User: A tryptophan sits just ahead of the cysteine pair in my target, the thiol-disulfide oxidoreductase ResA from Thermoflexus. What does the surface around it want from a 70-residue minibinder?

Target: MRRHPAIRGLLLALAILAVACQRSSPPAAPDFTVPTLDGGTFTLSQALRQGRPVVLFFMAYWCGTCLPEARALARLHQELGDRVAILALDVDPTSTPEALAAFREAAGNPDYLWGFDRDNQVVLAYRVTRLDTTVIIGPDGRVAYRDEVPTSYETLAAQIARVLPRISR

Starting binder: MTLEEFFERIEDLELENLYEAAQAFIEEIKGKDAPDLEKAFKKYLKEAGIKDLDNQRFKFRLFENQVKKQ

Predicted starting complex, target first:
Amino acid sequence: MRRHPAIRGLLLALAILAVACQRSSPPAAPDFTVPTLDGGTFTLSQALRQGRPVVLFFMAYWCGTCLPEARALARLHQELGDRVAILALDVDPTSTPEALAAFREAAGNPDYLWGFDRDNQVVLAYRVTRLDTTVIIGPDGRVAYRDEVPTSYETLAAQIARVLPRISR
Amino acid sequence: MTLEEFFERIEDLELENLYEAAQAFIEEIKGKDAPDLEKAFKKYLKEAGIKDLDNQRFKFRLFENQVKKQ
């Protein structure tokens, strides 16, 4: 009686389907620690352990065209509170607390986080090539959204909503 | 590499190649009268009609910071 090689072919086909059905996972967000305007530090992995998505906004204190997104994030911060961590990251090596505070004031003094990447270590790790680069990291530590244009309030709201933890009712 | 060629390369560089371009430029200008990079950058923007000033300034500062780490 013939025994079927079809069982091995079926198992191989299931393995191929499992591989083919695995979309590439979103990339893991590189960890980092930066000083903040308030004199403390921000560490990405520590923020993510709190179960919150993180928004990274790459800007410079002299970047006037960065102000619209900073204000859109201010609106979202008022709406979402501590459900999302927002970090505006000043990538200019010449930045000072006074210069970054002046930019924050021009954005309406939002009280989300403001940090410095004076050594460009975060810029290099995230391969940032343009100001107004926005990276949204889910609570799982993976990049859920990235763009390299001034991000509108509507786009920010929609993309953040996709990574918010569900609220138990 | 001319200064104009350098700025064209910094505009087109993938980030992972920025360090290598910086090294090549340092070696090219080594032992020569170094151009005033800020003045040359402003001239380049004017001659090319480039209007994306914030991102060009960012790329220049990123390059300058990498050169200083030499």

Expert: The structures and binding effects discussed here are all computed, and none is measured. The starting binder, our current lead, has no reliable placement on ResA.

User: The first trial gives the binder arginine in place of Leu15, aspartate in place of Arg61 and methionine in place of Lys69. What happens?

Expert: It comes out behind in the prediction and is dropped. Neither version docks convincingly, so contacts cannot explain why.

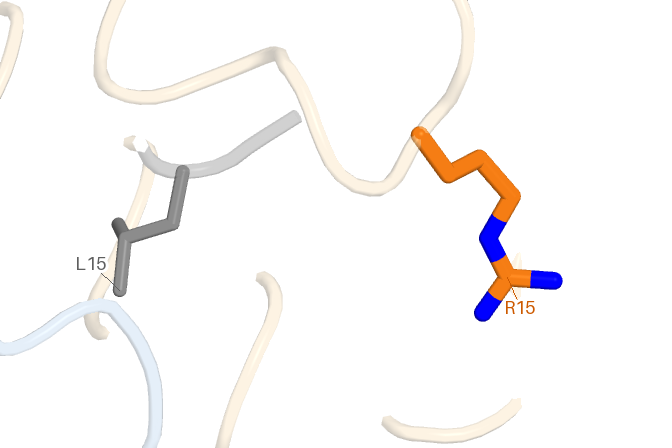
Arginine in place of Leu15, old binder overlaid on the new pose: old side chain gray, new orange, and no target residue (blue in other close-ups) near enough to draw. Throughout, dashed lines are the polar contacts of just the one model drawn; some don't hold up in repeat predictions, and the text doesn't count them.

User: And phenylalanine in place of both Leu62 and Asn65?

Expert: The pair is predicted to be beneficial and enters the current lead. Helix 4 now has a defined position, with Phe62 against the target's Asn120, Val123 and Leu124, and Phe65 against its Pro93 and Asp119. The broad rings probably cover nonpolar surface well, though their contributions cannot be separated here.

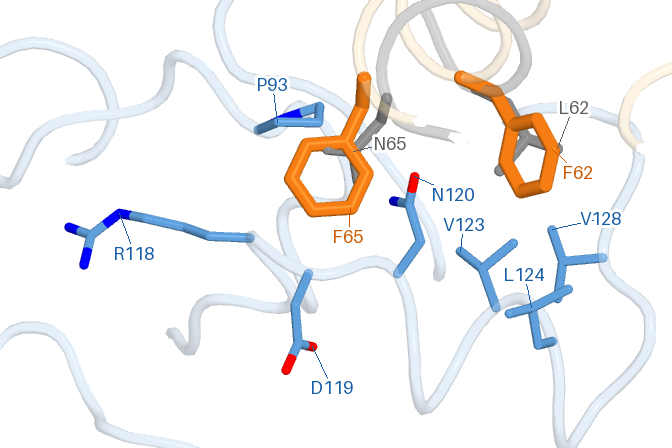
Phenylalanine in place of Leu62 and Asn65, with target Pro93, Asp119, Asn120, Val123 and Leu124.

User: What about isoleucine in place of Glu11, phenylalanine in place of Leu15 and lysine in place of Arg61?

Expert: Together they are expected to help, and all are kept. In helix 2, Leu15 touches target Val123, Leu124 and Arg127, whereas Phe15 rests on target Thr129. Lys61 preserves the salt bridge to target Asp92 and adds contact with target Trp62. Position 11 makes no lasting contact, and binder Glu16 loses its salt bridge to target Arg127. The new packing may outweigh that loss.

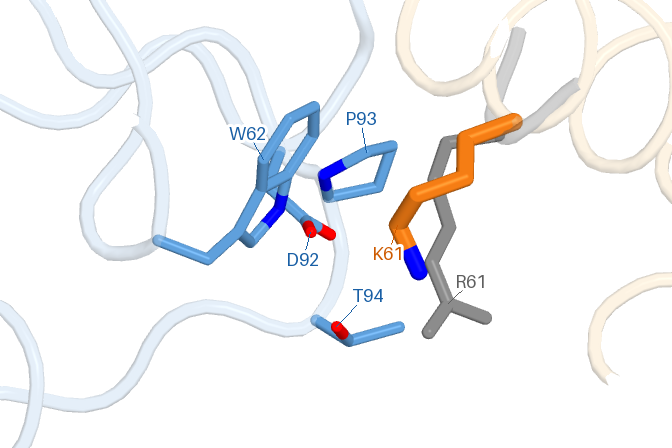
Lysine in place of Arg61, with target Trp62, Asp92, Pro93 and Thr94.

User: Isoleucine in place of Tyr19, with valine in place of Ile29?

Expert: These helix 2 mutations are strongly favored by the calculation and carry forward. Ile19 grazes target Leu124, while Tyr19 and both residues at 29 lack a steady partner. So light a touch hardly explains so large a gain.

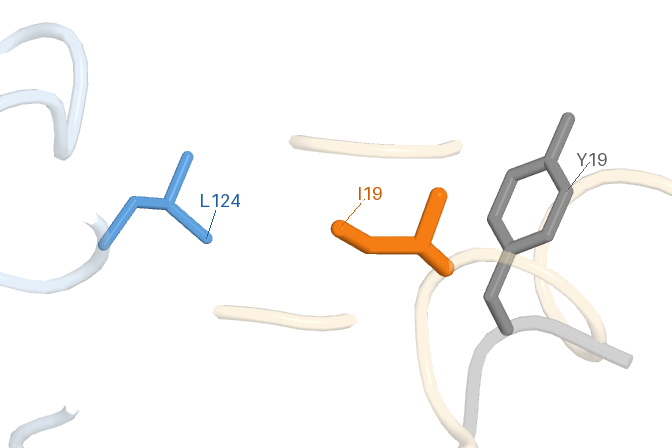
Isoleucine in place of Tyr19, with target Leu124.

User: Lysine in place of Gln23, aspartate in place of Glu28 and glycine in place of Ala40?

Expert: The set is predicted to be highly deleterious and is discarded. These positions in helices 2 and 3 hold no target contact before or after. Glycine and aspartate form helices poorly, so the fold may suffer.

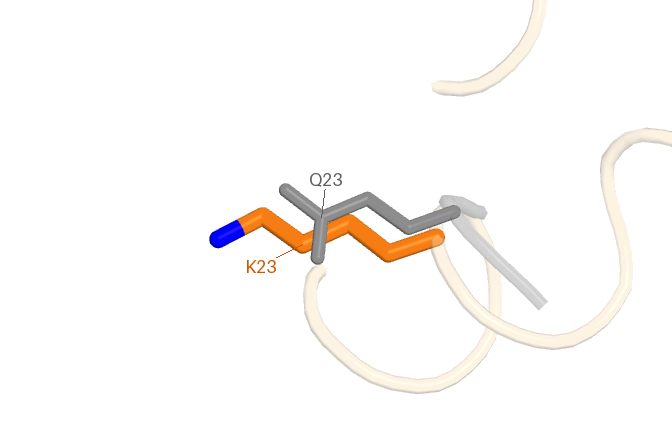
Lysine in place of Gln23, with no target residue nearby.

User: Asparagine in place of Asp12, again with glycine in place of Ala40?

Expert: This falls far behind in the prediction, so the current lead stands. Neither position engages ResA. Binder Asp54 gains a hydrogen bond to the backbone of target Thr65, showing that an added bond need not mean a better design.

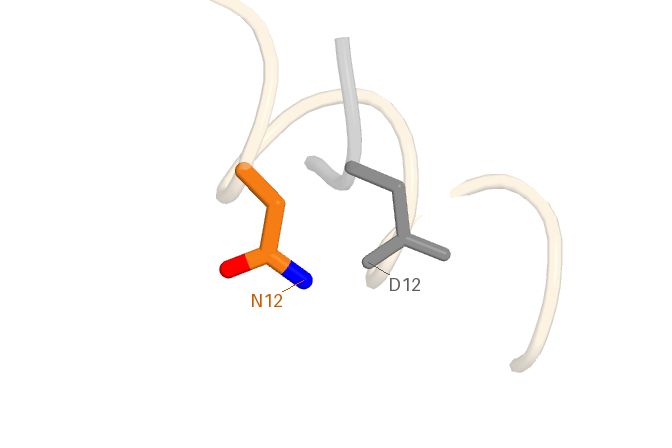
Asparagine in place of Asp12, with no target residue nearby.

User: Glutamate in place of Phe65, alone?

Expert: It is predicted to weaken binding greatly, so Phe65 stays. Glutamate still touches target Pro93 but loses Asp119, which binder Lys69 now contacts, hydrogen bonding to its backbone. Losing the ring probably costs packing, and a negative charge near an aspartate may add repulsion.

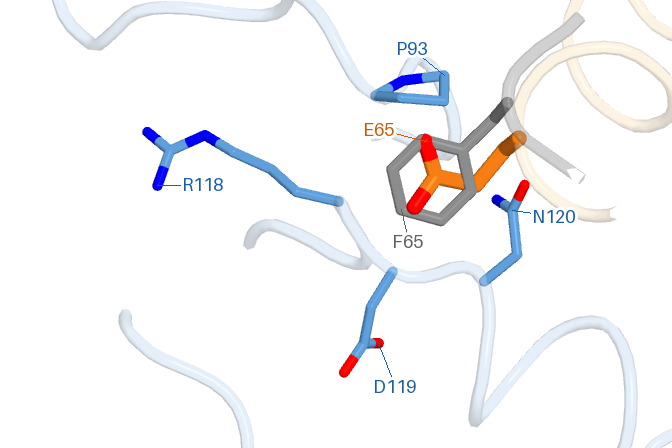
Glutamate in place of Phe65, with target Pro93, Arg118, Asp119 and Asn120.

User: Tyrosine in place of Arg57 and histidine in place of Phe62?

Expert: The pair is heavily disfavored by the calculation and is dropped. In the current lead, Arg57 lies against target Trp62 and Phe62 covers target Val123 and Leu124; the variant has no dependable pose. Histidine may be too polar for that patch, but either mutation could be responsible.

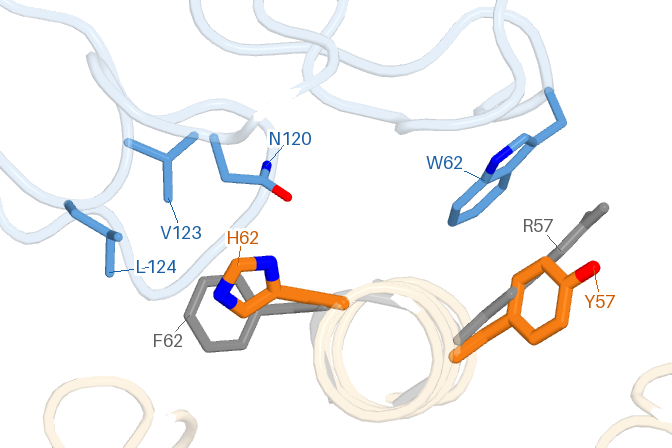
Tyrosine in place of Arg57 and histidine in place of Phe62, with target Trp62, Asn120, Val123 and Leu124.

User: Methionine in place of Ile19 and glutamine in place of Phe65?

Expert: They are expected to hurt, and neither is kept. Met19 gives up the light touch on target Leu124. Gln65, like glutamate, retains target Pro93 but loses Asp119. Since glutamine is uncharged, the missing ring is a plausible common cause, although Met19 may contribute.

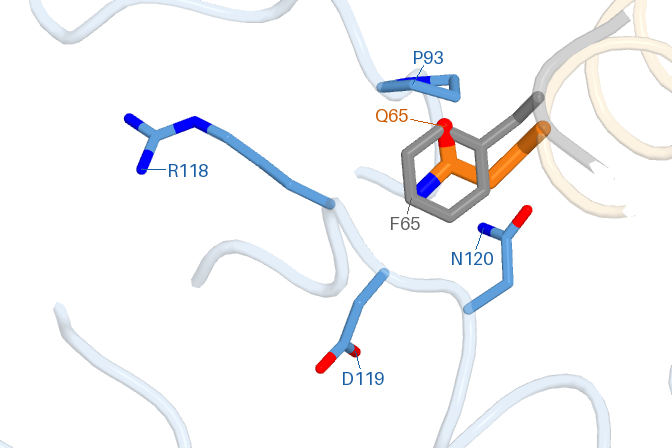
Glutamine in place of Phe65, with target Pro93, Arg118, Asp119 and Asn120.

User: Isoleucine in place of Phe6, lysine in place of Ile26 and aspartate in place of Glu38?

Expert: This comes out ahead in the prediction and becomes the current lead. The positions, in helices 1, 2 and 3, have no persistent target partners either way, so contacts leave the gain unexplained.

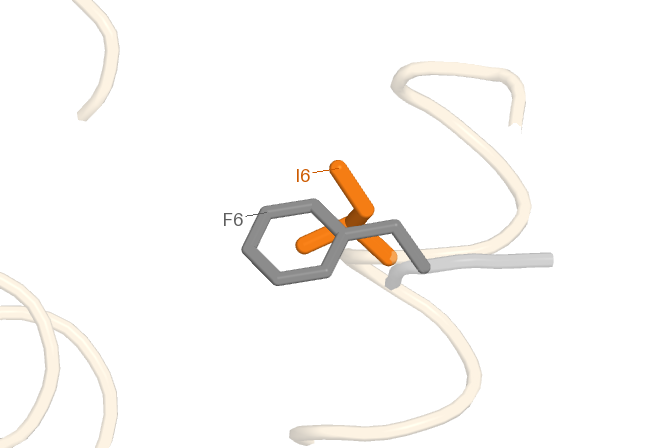
Isoleucine in place of Phe6, with no target residue nearby.

User: Arginine in place of Glu16 and threonine in place of Asp54?

Expert: The combination is predicted to weaken binding and is set aside. Asp54, in helix 4, sits against target Trp62 and Cys63 and hydrogen bonds to both backbone and side chain of target Thr65. Threonine keeps only the side-chain bond, while gaining contact with target Leu131. Arg16 loses a faint contact with target Thr129. Aspartate's carboxylate may suit that backbone better, but this trial does not isolate it.

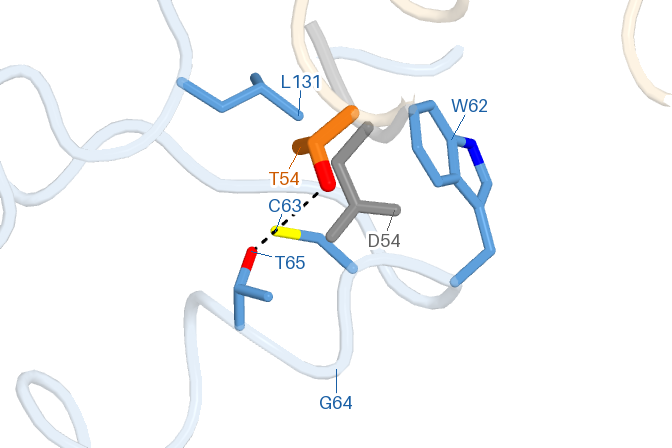
Threonine in place of Asp54, with target Trp62, Cys63, Thr65 and Leu131.

User: What does glycine in place of Ala40 do by itself?

Expert: It is predicted to be deleterious, so alanine remains. Neither residue holds a target contact, and glycine's flexibility probably destabilizes helix 3. That could account for part of both earlier losses involving it.

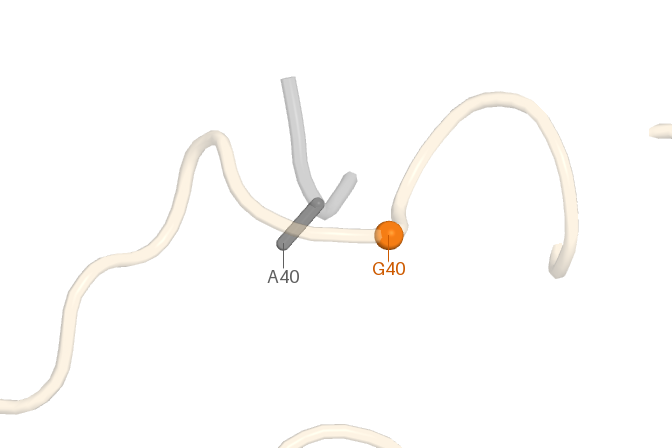
Glycine in place of Ala40, with no target residue nearby.

User: Tryptophan in place of Asp52 and histidine in place of Lys61?

Expert: These are expected to hurt badly and are rejected. The current lead has salt bridges from its loop residue Asp52 to target Arg130 and from Lys61 to target Asp92. The variant cannot be placed reliably, plausibly because both charge pairs are removed.

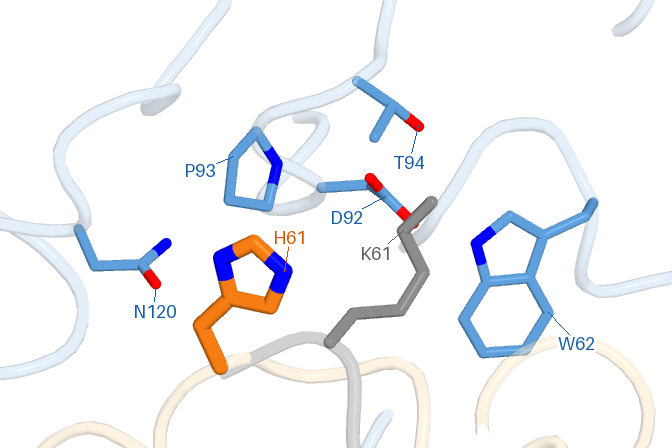
Histidine in place of Lys61, with target Trp62, Asp92 and Thr94.

User: Methionine in place of Lys42?

Expert: The mutation is favored by the calculation and joins the current lead. Neither side chain at this helix 3 position steadily touches ResA, so the interface offers no explanation.

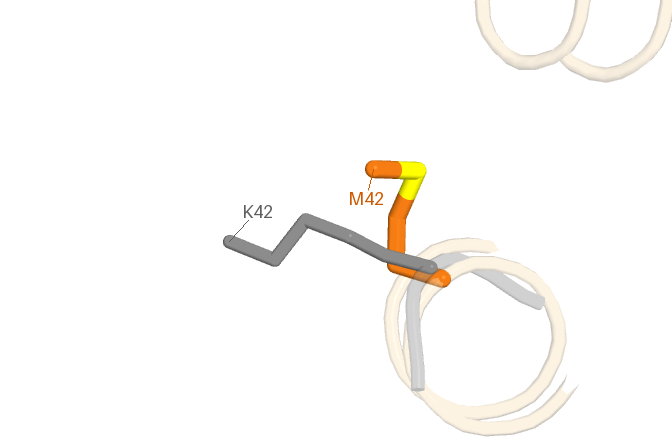
Methionine in place of Lys42, with no target residue nearby.

User: Methionine in place of Arg57 and lysine in place of Phe62?

Expert: They are predicted to weaken binding sharply and are not kept. The contacts with target Trp62, Asn120, Val123 and Leu124 give way to an uncertain pose. Burying lysine's charge against valine and leucine is probably costly, but again both positions change together.

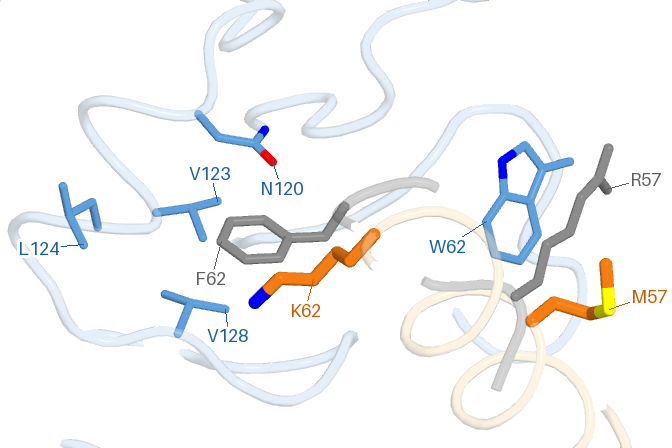
Methionine in place of Arg57 and lysine in place of Phe62, with target Trp62, Asn120, Val123 and Leu124.

User: Valine in place of Phe15 and tryptophan in place of Phe58?

Expert: This comes out far behind in the prediction and is dropped. Phe15 by now touches target Val123 and Thr129, while valine reaches only Thr129. Phe58, in helix 4, nestles among target Val91, Val123, Val128, Thr129, Arg130 and Leu131; tryptophan keeps these and adds target Trp62. The larger ring may crowd the pocket, valine may be too short, or both.

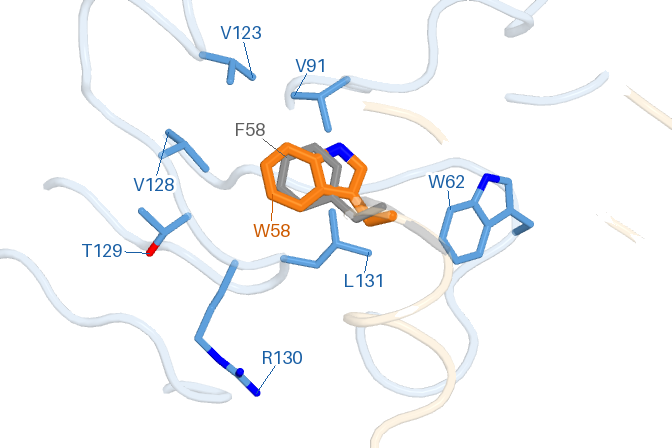
Tryptophan in place of Phe58, with target Trp62, Val91, Val123, Val128 and Leu131.

User: Which design is best overall?

Expert: The current lead, the one that gained Met42, is far ahead of the start in the prediction and has a confidently modelled interface.

Its sequence: MTLEEIFERIIDLEFENLIEAAQAFKEEVKGKDAPDLDKAFMKYLKEAGIKDLDNQRFKFKFFEFQVKKQ

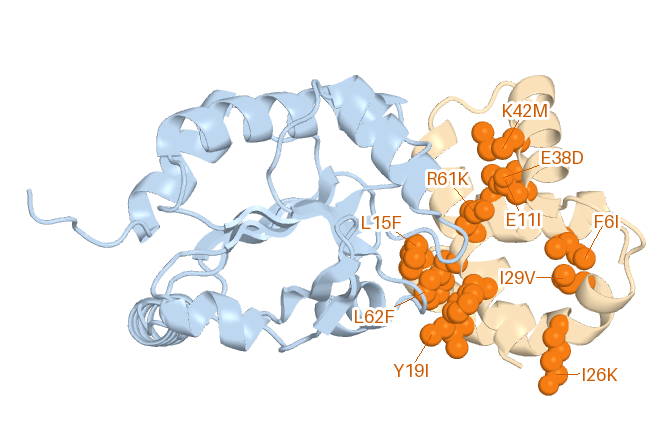
The final complex, target pale blue and binder pale orange, with side chains that differ from the start as orange spheres.

User: So what does ResA want from a binder?

Expert: The predictions favor a row of phenylalanines on binder helix 4: Phe58 in the largely nonpolar pocket, Phe62 on target Val123 and Leu124, and Phe65 on target Pro93 and Asp119. Of these, only Phe65 is tested alone. Binder Phe15 extends the packing from helix 2.

Around them, the favored design pairs Asp52 with target Arg130, and Lys61 with target Asp92 and Thr94. Its Asp54 and Asn55 hydrogen bond to the target backbone at Thr65 and Leu131, respectively, and its long Arg57 side chain lies against target Trp62.

The calculations argue against polar replacements at binder position 65 and glycine at 40, even though the latter is outside the interface. Less certainly, because the mutations come in pairs, they favor keeping the salt bridges, Asp54 and Arg57, and avoiding a polar residue at 62, a bulkier ring at 58 or a small side chain at 15.